User: The target is a thermonuclease family protein from Cyanophyceae: MKVWQNFGWGIGLVAIASGCSGPVVAFPDLGTSTDSAPAVAILNLPSATVVSVGDGDTLRMDYRGENITVRLACIDAPETSQTPWGPVATDRLRQLIPRNSTIQFREAGTDRYGRMVAEIYAGGQNMNLKLVREGHAVVYTQFLHRCPETQDALLAAEEQARQQRLNFWNQPNPVMPWDYRRRNR

The starting nanobody, numbered sequentially along its chain, is: QVQLVESGGGLVQAGGSLRLSCAASGFSNIPRPFGWYRQAPGKQRELVAAIGWVSLKKYADFVEGRFTISRGNAKNTVYLQMNSLSVEDTAVYYCATGRGGWDDDEYDYWGQGTQVTVSS

Reply: All structures and effects on binding here are computed, not measured, and reflect how a structure prediction model judges the interface.

User: With the starting nanobody as the template, what does G52S do?

Reply: Gly52, in CDR2, grazes the target's Glu107. The replacement is predicted to be damaging. The mutant cannot be placed reliably on the target, perhaps because this position has little room for a side chain.

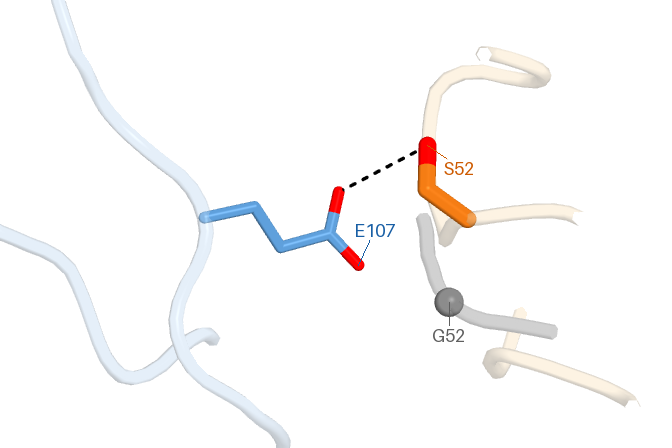
G52S is shown beside target Glu107, with the old residue in gray, the new in orange and the target in blue. In every panel, a dashed line is a polar contact in that particular model; the text counts only contacts that most of the models share.

User: What about V54Y, L56R and W102L?

Reply: Val54 rests against target Tyr63 and Phe105 and makes a backbone hydrogen bond to Glu107. Leu56 meets target Glu107 and Ala108, while Trp102 brushes Gly109 and Thr110. This mutant comes out far behind in the prediction. No dependable binding mode emerges, and any of the replacements could be responsible.

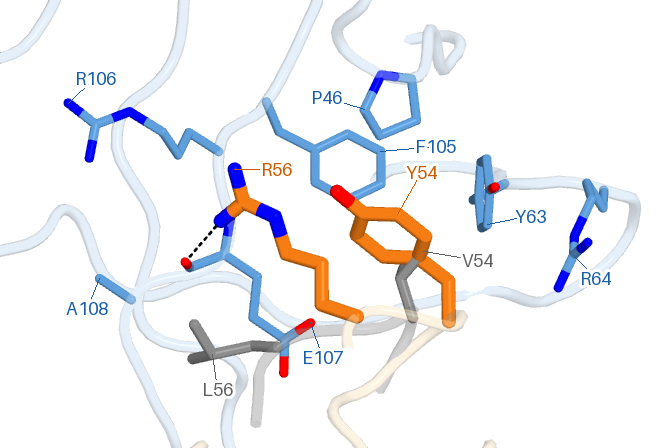
V54Y and L56R are shown with target Tyr63, Phe105, Glu107 and Ala108.

User: And G52H with S55R?

Reply: Both original residues lightly touch target Glu107. The pair is expected to hurt badly. The resulting complex is uncertain, though two bulky side chains might crowd CDR2.

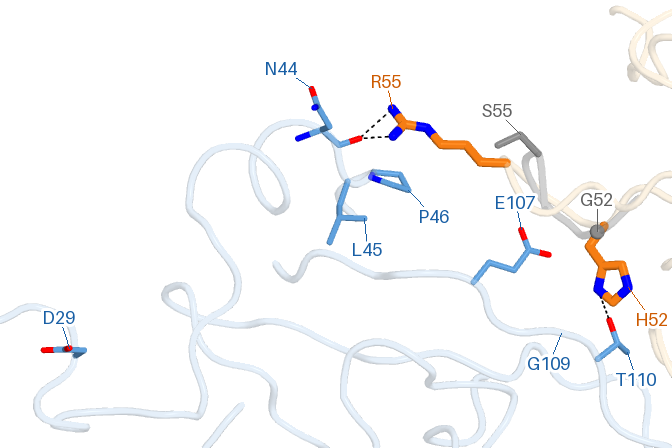
G52H and S55R appear with target Pro46, Glu107 and Thr110.

User: How do G52N, S55K and W102T fare?

Reply: Gly52 and Ser55 skim target Glu107, and Trp102 skims Gly109 and Thr110. The mutant is predicted to bind much more weakly, with no clear placement. Every mutant replacing Gly52 falls behind, suggesting a need for glycine, although only G52S isolates that position.

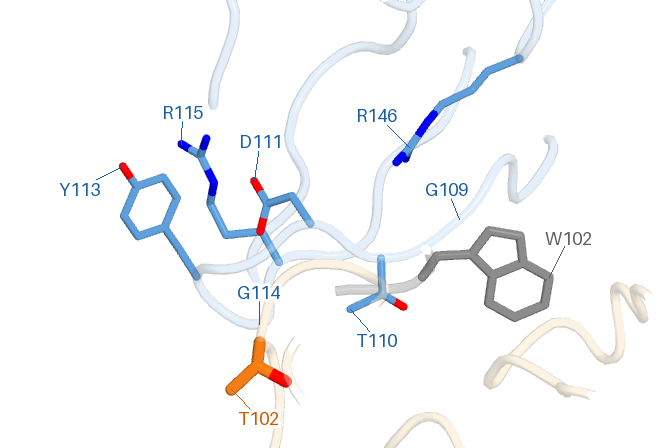
W102T is overlaid on the template's pose near target Gly109 and Thr110.

User: What happens with R99I, G100M and D104E in CDR3?

Reply: Arg99 lies against target Tyr113 and Gly114, Gly100 grazes Thr110 through Arg112, and Asp104 has no lasting target contact. The combination is predicted to be very harmful. Without a trustworthy complex, contacts cannot explain why.

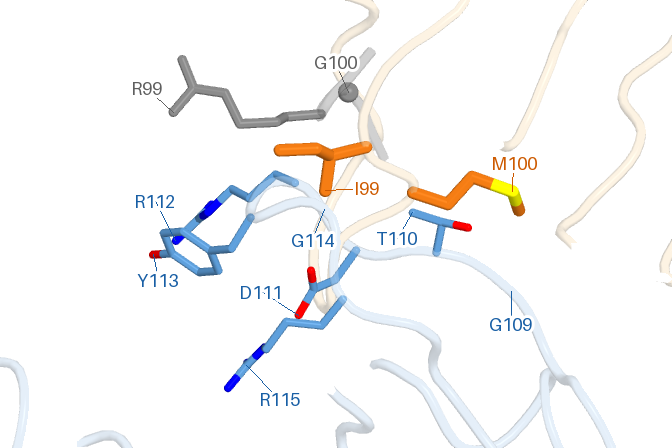
R99I and G100M are superimposed on the template's pose beside target Thr110 through Gly114.

User: What about V54S, L56K and G101N?

Reply: Val54 touches target Tyr63, Phe105 and Glu107, Leu56 covers Glu107 and Ala108, and Gly101 just reaches Thr110. This mutant comes out behind in the prediction. Its position is unresolved, but losing two hydrophobic side chains may contribute.

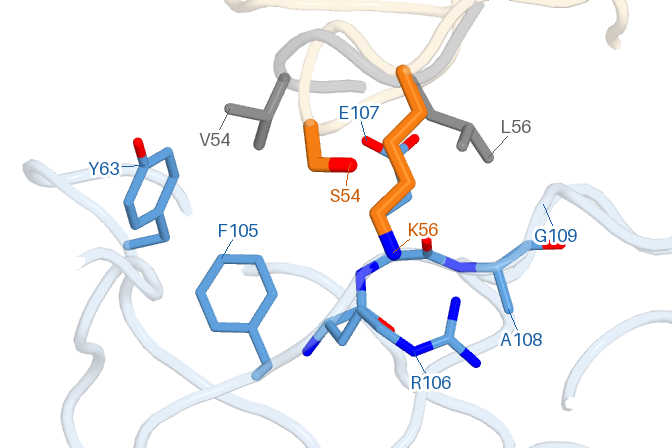
V54S and L56K are laid onto the template's pose near target Tyr63, Phe105 and Glu107.

User: And I30G, P31I and W53P?

Reply: In CDR1, Ile30 brushes target Glu66 and Pro31 presses against it. Trp53 nestles against target Ile68, Glu107 and Met116, hydrogen bonding to Thr110 and, through its backbone, to Glu107. The set is expected to hurt. No reliable complex results; proline lacks both an aromatic ring and a backbone NH, making W53P a plausible but unproven cause.

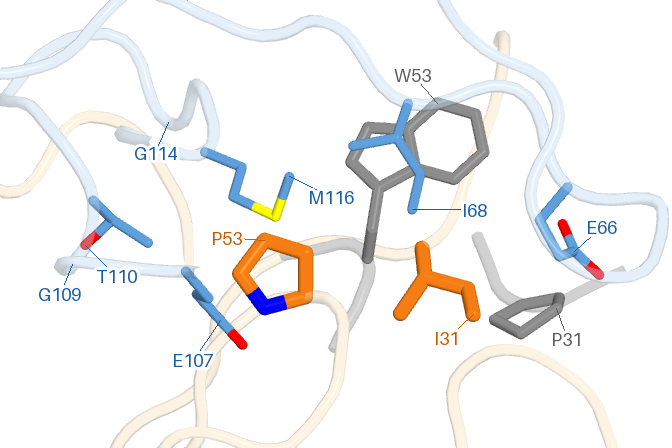
W53P and P31I are drawn with target Glu66, Ile68, Glu107 and Met116.

User: What does W53S do alone?

Reply: Trp53 spans target Ile68, Glu107, Thr110 and Met116. Serine is predicted to be severely damaging. The mutant finds no convincing fit, probably because serine is too small and polar to cover that patch.

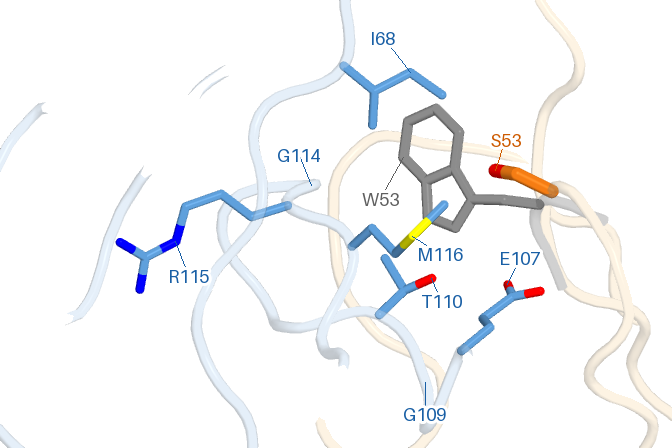
W53S is overlaid on the template's pose among target Ile68, Glu107, Thr110 and Met116.

User: How about W53F with S55T?

Reply: Trp53 occupies that same patch, while Ser55 only grazes target Glu107. The pair is predicted to be advantageous and becomes the template. Phe53 contacts target Ile68, Thr110, Arg115 and Met116, keeping the backbone bond to Glu107 but losing the hydrogen bond to Thr110. Thr55 bonds to target Glu107 through both backbone and side chain, and the binder's Leu56 adds a backbone bond to it. This network may explain the gain, though neither replacement is isolated.

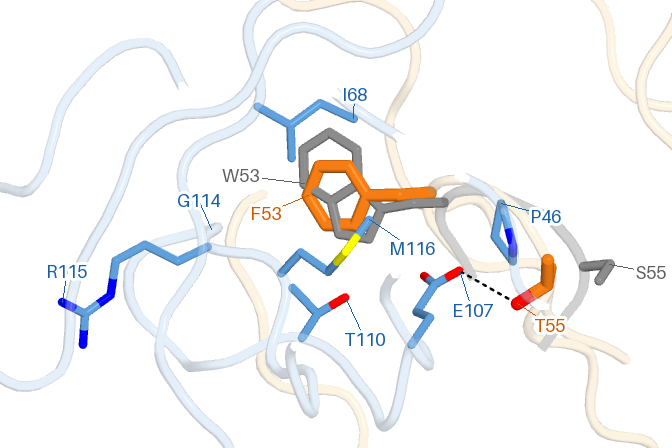
W53F and S55T are shown with target Ile68, Glu107, Arg115 and Met116.

User: What does P31I do by itself?

Reply: Pro31 leans on target Glu66. The mutant is predicted to bind more tightly and takes over as the template. Ile31 reaches target Tyr63 as well as Glu66, the binder's Ile30 gains a backbone hydrogen bond to Glu66, and its Val54 meets target Pro46. A larger hydrophobic side chain on a freer backbone probably seats CDR1 better.

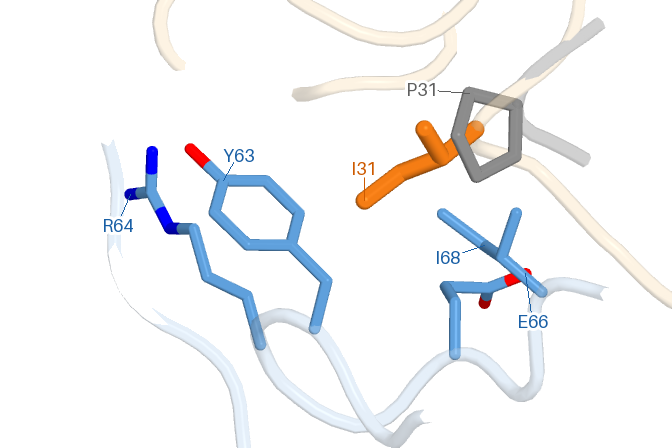
P31I appears beside target Tyr63 and Glu66.

User: What about N29Y, F53W and L56V?

Reply: Asn29 skims target Glu66, and Phe53 fills the patch around Ile68 and Met116. Leu56 lies along target Glu107 through Gly109, with its backbone bond to Glu107. The mutant comes out behind in the prediction. Trp53 regains the bond to target Thr110, but Tyr29 and Val56 make no lasting contact. Binder Ile30 also loses its bond to Glu66, and Thr55 its contact with target Pro46. The shorter, beta-branched valine may fit poorly.

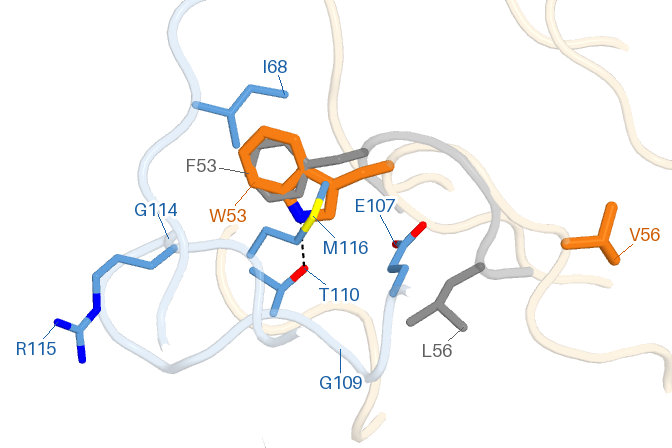
F53W and L56V are drawn with target Ile68, Glu107, Thr110 and Met116.

User: And I31Y?

Reply: Ile31 sits against target Tyr63 and Glu66. Tyrosine is predicted to be tolerated, with about the same result, so the template keeps isoleucine. Tyr31 adds contact with target Arg64, which may be offset as binder Ile30 loses its bond to Glu66 and Val54 parts from target Pro46.

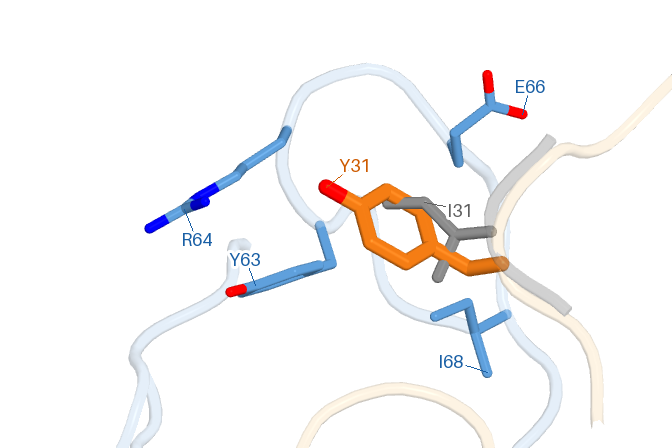
I31Y is shown with target Tyr63, Arg64 and Glu66.

User: How do I30G, F53W and R99K fare?

Reply: Ile30 touches target Glu66 and bonds to it through the backbone. Phe53 contacts target Ile68, Glu107, Thr110, Arg115 and Met116, while Arg99 now only brushes Asp111, Arg112 and Gly114. The combination is predicted to be helpful and becomes the template. Gly30 keeps the backbone bond, Trp53 hydrogen bonds to target Thr110 while retaining Arg115, and Lys99 stays peripheral. The binder's framework Lys75 regains a salt bridge to target Glu66 that the starting nanobody also makes. These polar contacts may account for the gain, but no single replacement can be credited.

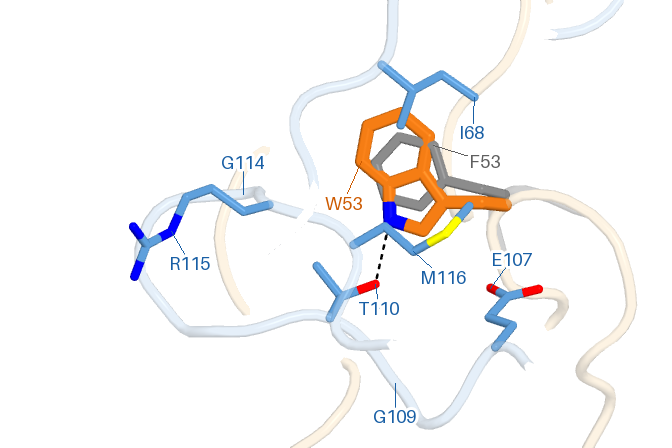
F53W appears among target Ile68, Thr110, Arg115 and Met116.

User: What about I31L with T55Y?

Reply: Ile31 meets target Tyr63 and Glu66, while Thr55 touches target Pro46 and hydrogen bonds to Glu107. This mutant is predicted to bind more weakly. Leu31 keeps the same partners, Tyr55 directs its side-chain bond to the backbone of target Glu107, and binder Val54 loses touch with Pro46. The larger ring may displace its neighbor, though leucine could also contribute.

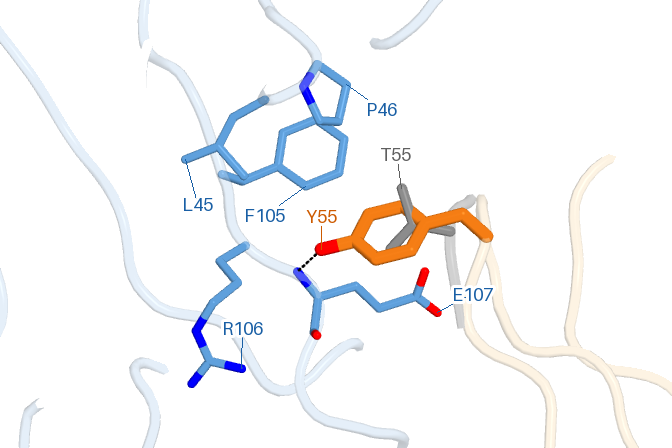
T55Y is drawn beside target Pro46 and Glu107.

User: And W53F, L56Y and K99R?

Reply: Trp53 fills its patch and bonds to target Thr110, Leu56 lies on Glu107 and Ala108, and Lys99 grazes target Arg112 through Gly114. The set is expected to hurt. The nanobody shifts: Tyr56 reaches target Gly109, but Phe53 cannot hydrogen bond to Thr110 and Arg99 has no stable partner. The backbone bond to target Glu66 passes from Gly30 to Ile31, and Thr55 loses target Pro46 and its side-chain bond to Glu107. A looser CDR2 is a likely reason.

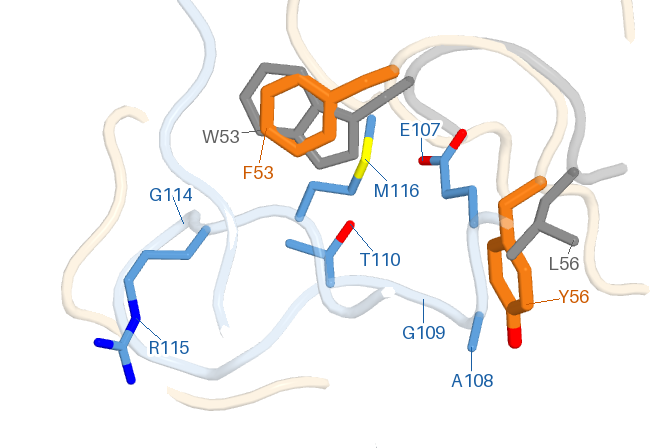
W53F and L56Y are shown with target Glu107, Gly109, Thr110 and Met116.

User: Which design is best overall?

Reply: The template carrying I30G, P31I, S55T and R99K, which comes out far ahead of the start and has a confidently predicted interface: QVQLVESGGGLVQAGGSLRLSCAASGFSNGIRPFGWYRQAPGKQRELVAAIGWVTLKKYADFVEGRFTISRGNAKNTVYLQMNSLSVEDTAVYYCATGKGGWDDDEYDYWGQGTQVTVSS

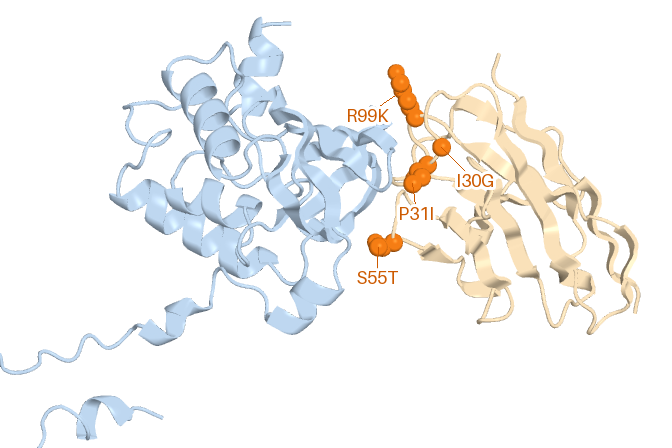
The whole complex shows the target in pale blue and the nanobody in pale orange, with side chains that differ from the start as orange spheres.

User: What does this target want from a binder?

Reply: The predictions favor a CDR2 whose backbone, from 53 through 56, hydrogen bonds to target Glu107. They favor glycine at 52 and an aromatic ring at 53 against target Ile68 and Met116, with tryptophan also bonding to Thr110. Val54 covers target Pro46, Tyr63 and Phe105, compact Thr55 offers Glu107 a hydroxyl, and Leu56 reaches target Ala108.

In CDR1, isoleucine or tyrosine suits position 31 beside target Tyr63, and the backbone at 30 can bond to Glu66 without any side chain. The best design also pairs Lys75 with target Glu66 and Asp103 with target Arg146, and rests Trp102 on target Gly109 and Thr110.

The predictions argue against a side chain at 52 or a small residue at 53. Mutants that replace Val54 or Leu56, or put a large residue at 55, also fall behind, though always with other replacements present.